# Fitting a nanobody to a helix and loop site on a Brochothrix acetyltransferase

The chemical problem at this site was to cover exposed hydrophobic side chains while accommodating the polar groups around them. On the target, a putative acetyltransferase from Brochothrix, a helix presented leucine and phenylalanine among lysines and glutamine. The neighboring stretch mixed small alanines with leucines, aspartates and accessible backbone.

Target sequence: MHFIQVTTKEQLQEAFKIRFTVFVDEQGVDAAHELDDFDSLGSTAIHLIFVDNEKTIGAARLRFIDDCAKMERICVLAEYRKGGVGRLIMTGLENIARDKQMTFAKLHGQTQAEGFYNKLGYEKSSDIFFEEGIPHIEMKKTL

Starting nanobody (VHH): QVQLQESGGGLVQPGGSLRLSCAASGTIVSKNIMGWYRQAPGKERELVASISLEDIVLYAESVEGRFTISRDNVKNTLYLQMNSLKPEDTAMYYCRDNKYKSWGQGTQVTVSS

Backbone model:
């Protein structure tokens, strides 16, 4: 498994397909809310796909706000969700953020994933709030 | 203010075709993520097709190969060409501008045997 930073329309389409499969079809996010203004090659966001044996199996998006890297849309196809894949993805995103000289990373994690992010050094930094009807918390890490 | 006006719906036999149009004002169709959604009675609204800034298209699995989303930048209009229509395609079809989160009023498509 390895990262590809999205630079082509075909790669971005792969990222969108993974996100729709996981967030819309599986989790019930409203399809009208899944894509936003950061979902283009010309945006300031960095899009990533995760590839295993030439199959796209995951996607993520990074935005940079001041000195903070916001990690968004982190998803992996259900059949590839082994314990090591999530850690590998987060490590890769953090390395990109460090290469961009970011001081912090943050994310809006679904509440059932808090333990996973804690093990990676993220700490809760908000009360529970709802995004797309799913409970979330903000979590931050110093890079 | 964004205004989206759908047209082109109607009654059609199974296997027939329709072309939906969404005329837009207050937004630029070629500069935004645009989409077609549908809602059948008693069901939740679902994505039919979307088109992004680089003309990256996504289709619902149920319509892929039968429907084509496109846009005309001169007319500032979004289209949905619907071929090989089935009774399960019966729904109200809505145009949406993702940047301003605006919806049209919808156009009814009815496919009856």
């Amino acid at each position: 498994m390895h990262f590809i930073q999205v630079t082509t329309k075909e790669q971005l389409q792969e990222a969108f397909k993974i996100r729709f499969t996981v967030f819309v079809d599986e989790q019930g996010v409203d399809a009208a809310h899944e894509l936003d203004d950061f979902d283009s090659l010309g945006s300031t966001a960095i899009h990533l796909i995760f590839v295993d044996n030439e199959k796209t199996i995951g996607a993520a998006r990074l935005r940079f706000i001041d000195d903070c890297a916001k990690m968004e849309r982190i998803c992996v196809l259900a059949e590839y969700r082994k314990g090591g894949v999530g850690r590998l993805i987060m490590t890769g995103l953090e390395n990109i953020a460090r290469d961009k000289q970011m001081t912090f990373a943050k994310l809006h994690g679904q509440t059932q994933a808090e333990g996973f992010y804690n093990k990676l050094g993220y700490e809760k930094s908000s009360d529970i709030f709802f995004e797309e009807g799913i409970p979330h918390i903000e979590m931050k890490k110093t890079l | 203010q964004v205004q989206l006006q759908e047209s082109g719906g109607g009654l059609v036999q199974p296997g027939g075709s329709l072309r939906l149009s969404c005329a837009a004002s207050g937004t630029i169709v070629s500069k935004n993520i645009m989409g077609w959604y549908r809602q059948a009675p008693g069901k939740e609204r679902e994505l039919v097709a979307s088109i992004s800034l680089e003309d990256i298209v996504l289709y619902a699995e149920s319509v892929e190969g039968r429907f084509t989303i496109s846009r005309d930048n001169v007319k500032n209009t979004l289209y949905l060409q619907m071929n090989s229509l089935k009774p399960e395609d019966t729904a109200m079809y809505y145009c949406r501008d993702n940047k301003y989160k605006s919806w049209g009023q919808g156009t009814q498509v009815t496919v009856s045997s």

The structures and binding changes here all came from computer prediction, not from experiment. Residues are numbered sequentially along each chain, without an antibody numbering scheme. Every edit was made in the nanobody and compared with the parent sequence, meaning the best design up to that point.

## 1. Asn98→Leu

Asn98 in CDR3 formed a hydrogen bond to the backbone of target Leu35. Replacing it with leucine was expected to reduce affinity sharply, and the edit was dropped.

The variant could not be placed reliably on the target, so its contacts were unknown. Leucine is close to asparagine in size but has no side-chain hydrogen-bonding groups, which suggested that the amide mattered.

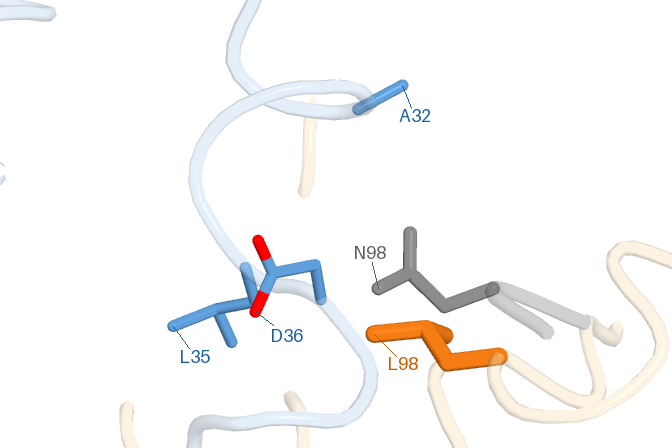
Asn98→Leu near target Ala32, Leu35 and Asp36, with the old side chain gray, the new one orange and target residues blue. In every panel, a dashed line is a polar contact in that particular model; the description keeps to bonds found in a majority of the models.

## 2. Ser50→His

Ser50 in CDR2 only grazed target Leu35. With histidine there, predicted affinity was essentially unchanged, and serine stayed.

The imidazole reached target Phe20. There was evidently room for a ring, but its new contact may have been offset by the cost of partly burying polar nitrogens.

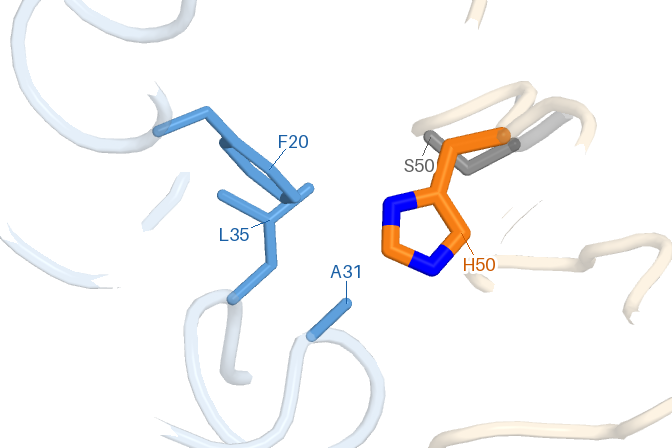
Ser50→His with target Phe20, Ala31 and Leu35.

## 3. Ile56→Leu/Arg96→Val

Ile56 in CDR2 lay against Lys9, Leu12, Gln13 and Phe16 of the target helix. Arg96 in CDR3 rested on target Ala32 and hydrogen-bonded to its backbone. The pair of edits was computed to be strongly unfavorable and was discarded.

No trustworthy binding geometry emerged. Separate parts of the interface had changed at once, so neither edit could be blamed individually.

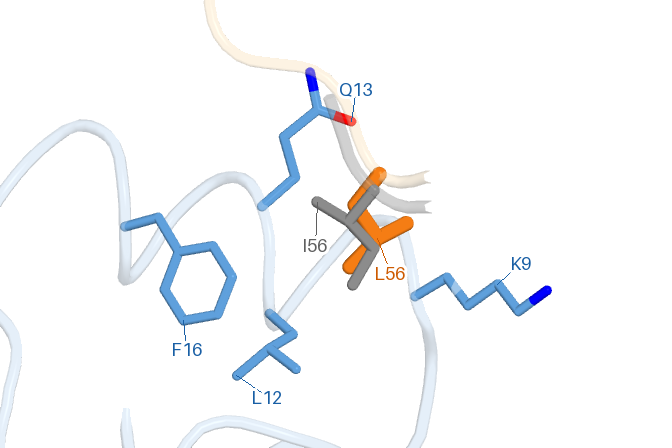
The Ile56→Leu edit with target Lys9, Leu12, Gln13 and Phe16.

## 4. Ile33→Tyr/Glu54→Thr

Ile33 in CDR1 touched target Leu35. Glu54 in CDR2 contacted target Lys9, Ser40 and Leu41, hydrogen-bonding to the Leu41 backbone and, through its own backbone, to Lys9. The modelled interface deteriorated severely, leaving the parent sequence in place.

Again, the complex was too uncertain to interpret. Tyrosine might have crowded Leu35, or threonine might have failed to replace the carboxylate's bond to the loop.

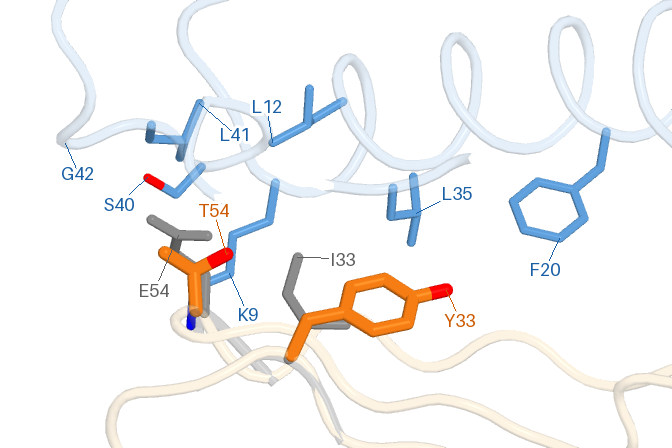
Ile33→Tyr/Glu54→Thr overlaid on the parent's pose, with target residues including Lys9, Leu35, Ser40 and Leu41.

## 5. Ser50→Thr

This edit added a methyl group to the serine at the edge of target Leu35. It was expected to enhance affinity, and Thr50 entered the parent sequence.

Threonine still only brushed Leu35, while the hydrogen bonds from binder Glu54 to target Lys9 and from binder Arg96 to target Ala32 disappeared. The contacts therefore did not explain the gain. A branched side chain may have steadied the nanobody's strand.

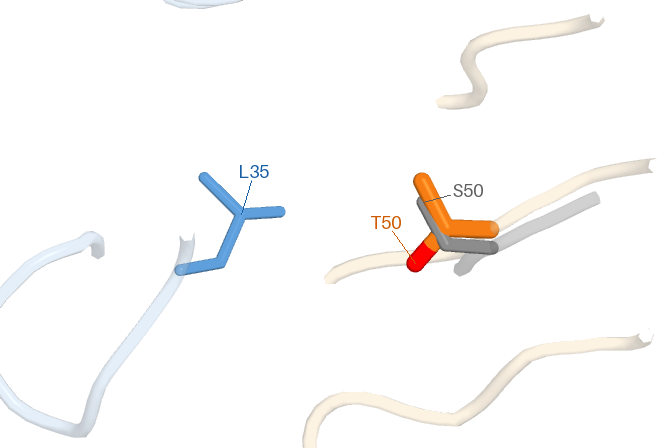
Ser50→Thr beside target Leu35.

## 6. Leu58→Phe

In the new parent sequence, Leu58 in CDR2 leaned on target Phe20. Phenylalanine was computed to be unfavorable, so leucine was retained.

The ring touched target Phe16, Lys17 and Phe20. Elsewhere, binder Thr50 closed on target Leu35, and binder Glu54 gained hydrogen bonds to target Lys9 and Gly42. These additions did not account for the decline, though a rigid ring may have fitted the helix less comfortably than leucine.

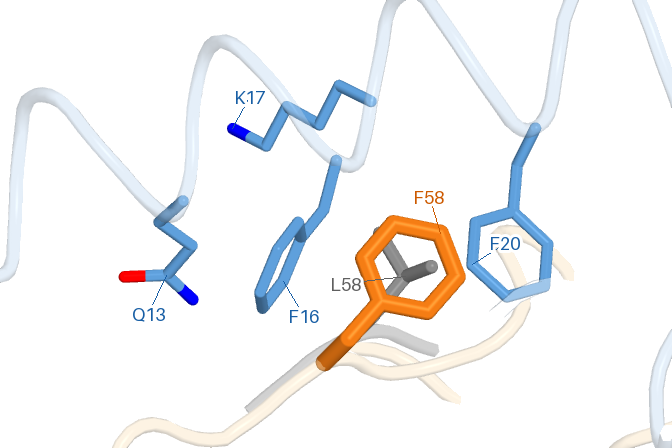
Leu58→Phe with target Gln13, Phe16, Lys17 and Phe20.

## 7. Ile56→Leu

Here Ile56, seated against target Lys9, Leu12, Gln13 and Phe16, was changed on its own. The swap was expected to reduce affinity and was not kept.

Leucine reached the same neighbors. Since these side chains are isomers, shape was the likely difference: isoleucine branches at the beta carbon, putting bulk nearer the backbone and restricting its conformations.

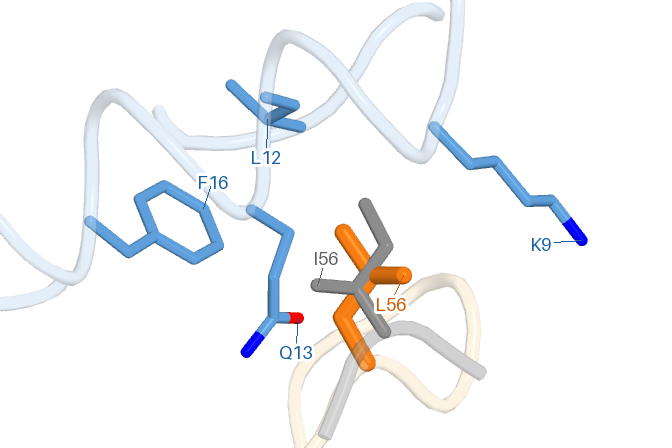
Ile56→Leu against target Lys9, Leu12, Gln13 and Phe16.

## 8. Ser52→Thr/Arg96→Tyr

Ser52 in CDR2 had marginal contact with target Phe16, and Arg96 lay over target Ala32. With both replaced, the modelled interface improved, and both edits were carried forward.

Thr52 now met Phe16, while Tyr96 covered Ala32. Binder Tyr37 and Asn98 gained hydrogen bonds to the Ala32 backbone, although binder Leu53 left target Ser40. Either the added methyl or the reorganization around Ala32 could have helped, and this design did not separate them.

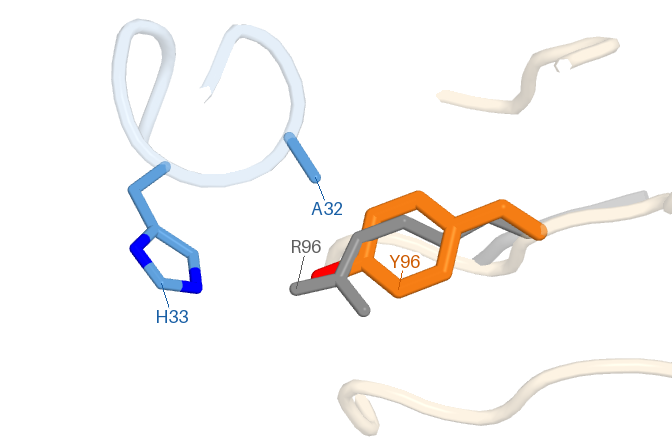
The Arg96→Tyr edit near target Ala32 and His33.

## 9. Val57→Ser/Lys101→Trp

Val57 in CDR2 used its backbone to hydrogen-bond to target Gln13, and Lys101 in CDR3 skimmed target Ala32. Together the edits were computed to be roughly neutral, and neither was adopted.

Ser57 preserved the Gln13 bond, as a main-chain interaction would allow. Trp101 reached target His33, and binder Glu54 added a bond to the target Gly42 backbone. These contacts brought no net benefit, though opposing effects could have cancelled.

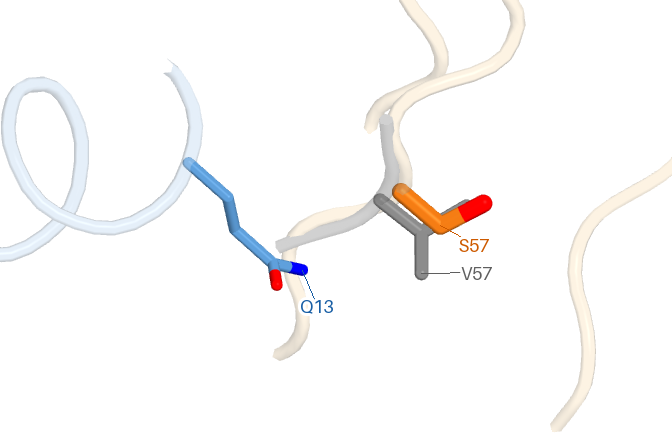
The Val57→Ser edit beside target Gln13.

## 10. Glu54→Asp

Glu54 sat against target Ser40 and Leu41, with a hydrogen bond to the Leu41 backbone and another from its own backbone to target Lys9. Shortening it by a methylene was computed to be favorable. Asp54 joined the parent sequence.

Aspartate kept those interactions and also nestled against Lys9. It probably held the carboxylate in a useful position with less flexibility to surrender on binding.

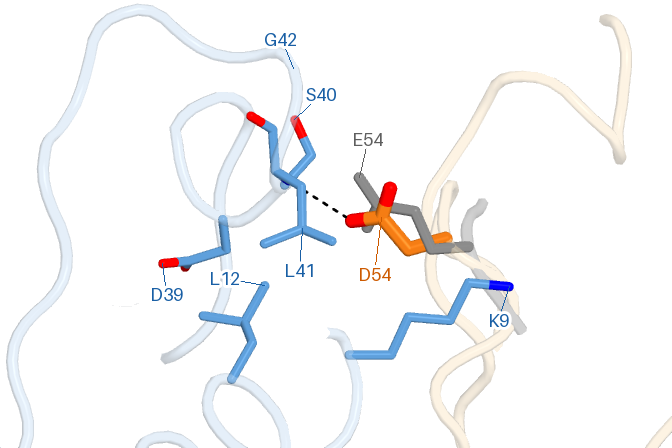
Glu54→Asp among target Lys9, Leu12, Asp39, Ser40, Leu41 and Gly42.

## 11. Asp55→Lys/Asn98→Gly

Asp55 in CDR2 was at the fringe of target Lys9, while Asn98 hydrogen-bonded to the backbone of target Ala32 and Leu35. The modelled interface deteriorated, and both edits were rejected.

Lys55 stayed peripheral, Gly98 made no persistent contact, and binder Leu53 regained target Ser40. Losing the amide was a plausible cause, consistent with design 1, but placing a positive charge near Lys9 could also have contributed.

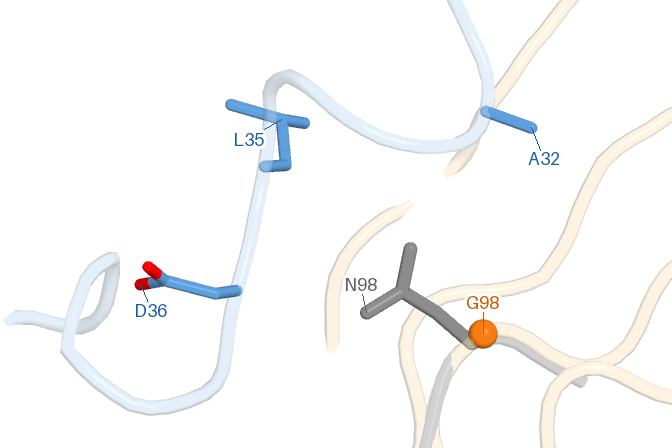
The Asn98→Gly edit with target Ala32, Leu35 and Asp36.

## 12. Ile33→Val/Ile56→Thr

Ile33 spanned target Leu35 and Asp36, and Ile56 occupied its patch on target Lys9, Leu12, Gln13 and Phe16. A large drop in affinity was expected from this combination, so both isoleucines remained.

Val33 lost Asp36 and Thr56 lost Lys9. Contacts gained by binder Thr52 with target Phe16 and binder Leu58 with target Lys17 did not compensate. Both edits removed hydrocarbon, and threonine brought a hydroxyl to a largely nonpolar patch, but their separate costs were unknown.

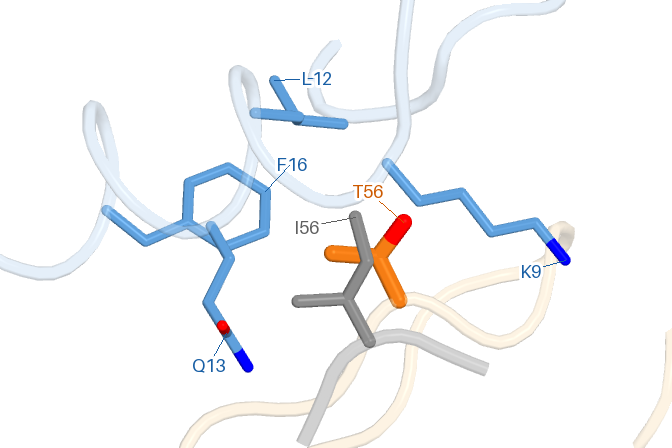
The Ile56→Thr edit with target Lys9, Leu12, Gln13 and Phe16.

## 13. Leu58→Arg

Leu58 now bridged target Phe16 and Phe20. Arginine was expected to reduce affinity and was set aside.

Arg58 held only Phe20. Binder Tyr37 lost target Ala31, binder Leu47 lost Phe20, and the backbone bond to target Lys9 shifted from binder Asp54 to Asp55. A long, charged side chain seemed a poor substitute for compact hydrocarbon between the aromatic rings, particularly with target Lys17 nearby.

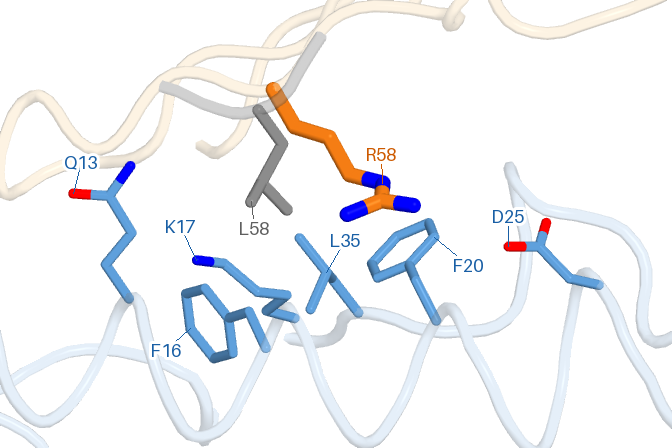
Leu58→Arg with target residues including Phe16, Lys17 and Phe20.

## 14. Ile56→Met

Methionine offered an unbranched alternative to Ile56 against target Lys9, Leu12, Gln13 and Phe16. The edit was computed to be unfavorable, and the parent sequence stood.

Met56 kept all those neighbors, while binder Leu47, Thr52 and Leu53 picked up target Ala31, Phe16 and Asp37, respectively. As with leucine, the contacts did not explain the loss. Across the variants at this position, the likeliest requirement was isoleucine's combination of beta branching and hydrophobic bulk.

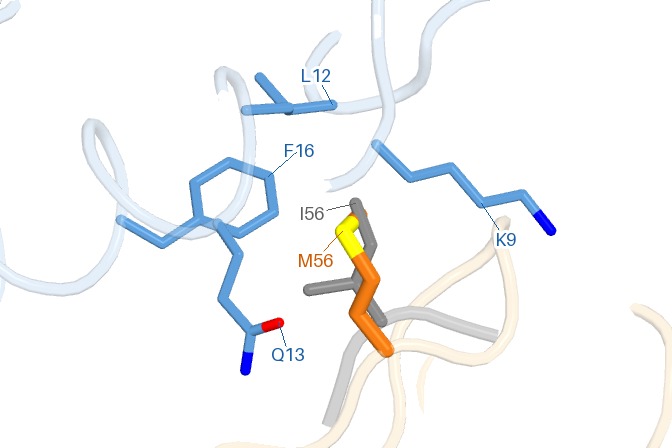
Ile56→Met against target Lys9, Leu12, Gln13 and Phe16.

## 15. Tyr96→Arg/Lys101→Glu

Tyr96 covered target Ala32, whereas Lys101 had no lasting contact with the target. Predicted affinity hardly moved, and the edits were not carried forward.

Arg96 still covered Ala32 and Glu101 remained unengaged, but binder Tyr37 and Asn98 lost their bonds to the Ala32 backbone. Those bonds thus appeared dispensable in this combination. The result also cautioned against crediting tyrosine alone for design 8, although Glu101 could have masked a cost.

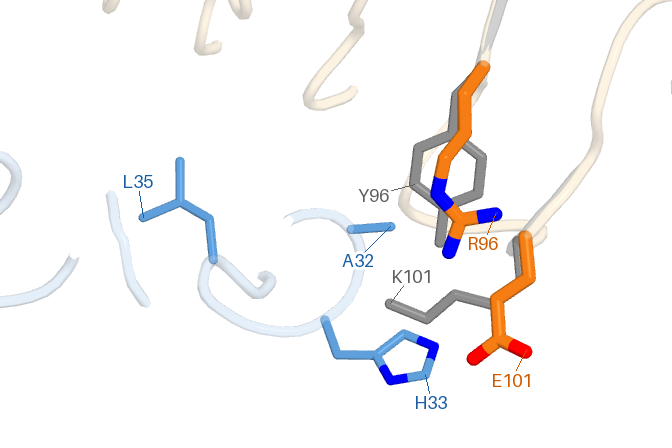
Tyr96→Arg/Lys101→Glu with target Ala32, His33 and Leu35.

## 16. Tyr96→Phe

This edit removed the hydroxyl from the ring resting on target Ala32. The modelled interface was about as good as before, and tyrosine was kept.

Phe96 maintained the contact, binder Leu53 touched target Ser40, and binder Lys101 bonded to the Ala32 backbone. The hydroxyl apparently contributed little.

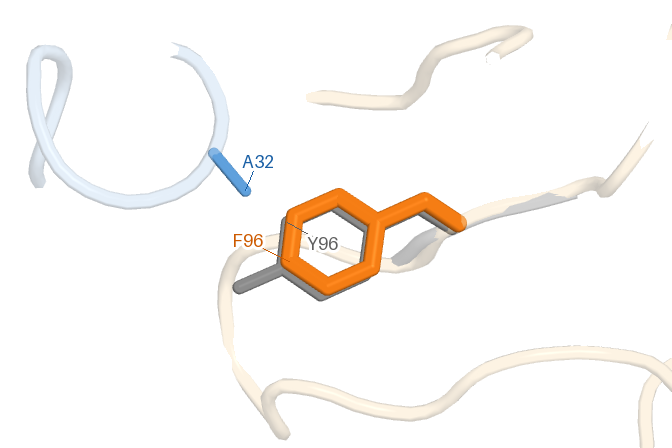
Tyr96→Phe beside target Ala32.

## 17. Leu58→Phe

Phenylalanine was tried in the updated parent sequence, where Leu58 touched both target Phe16 and Phe20. This time it was computed to be strongly unfavorable, and leucine again stayed.

Phe58 contacted target Lys17 and Phe20 but missed Phe16, while binder Leu53 gained target Ser40. The ring probably fitted poorly here, and the intervening edits may have left less freedom to accommodate it than in design 6.

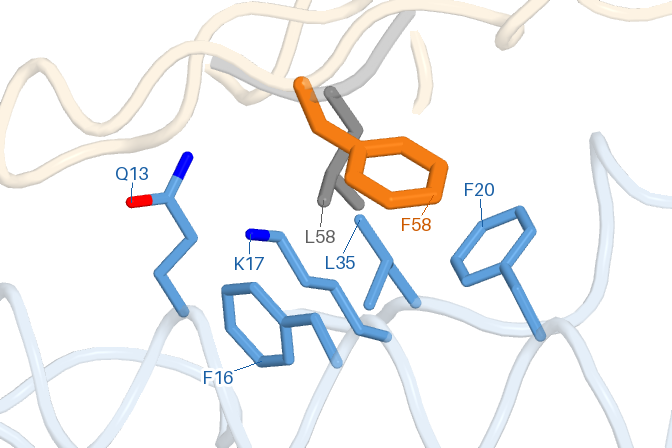
Leu58→Phe with target Gln13, Phe16, Lys17, Phe20 and Leu35.

## The resulting nanobody

The best design overall was design 10, which carried Ser50→Thr/Ser52→Thr/Glu54→Asp/Arg96→Tyr. It was expected to enhance affinity greatly over the starting nanobody, and its interface was predicted with confidence.

Final sequence: QVQLQESGGGLVQPGGSLRLSCAASGTIVSKNIMGWYRQAPGKERELVATITLDDIVLYAESVEGRFTISRDNVKNTLYLQMNSLKPEDTAMYYCYDNKYKSWGQGTQVTVSS

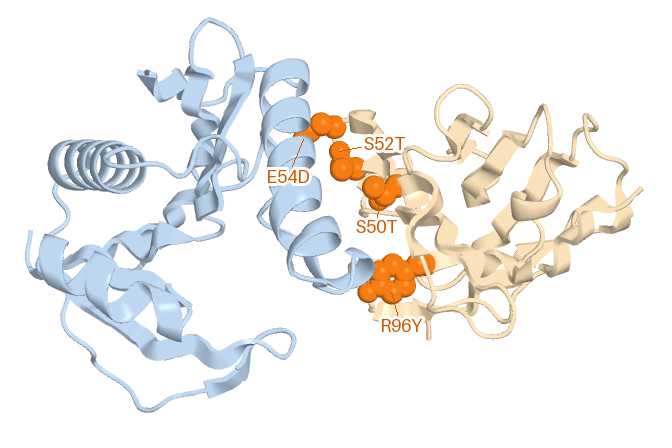
The whole final complex, with the target pale blue, the nanobody pale orange and side chains that differ from the start as orange spheres.

## What this target wants from a binder

On the target helix, the predictions favored closely fitted aliphatic side chains: binder Ile56 against Lys9, Leu12, Gln13 and Phe16, and binder Leu58 across Phe16 and Phe20. Binder Leu47 also covered Phe20, and the backbone of Val57 bonded to Gln13.

At the target loops, they favored a short carboxylate, binder Asp54, by Ser40 and Leu41, and an amide, binder Asn98, facing the backbone of Ala32 and Leu35. Binder Ile33 covered target Leu35 and Asp36. Binder Tyr37, Tyr96 and Trp103 surrounded target Ala32, and binder Arg45 formed a salt bridge with target Asp30. Threonine was favored at binder position 50, whereas Thr52 was supported only as part of a pair. Position 96 tolerated phenylalanine, and arginine when accompanied by Glu101.

The changes to avoid, by these predictions, were leucine or methionine at 56, phenylalanine or arginine at 58, loss of the amide at 98, and trimming Ile33 and Ile56 together. Added bulk and extra contacts often brought no computed gain, while small adjustments of length and branching could.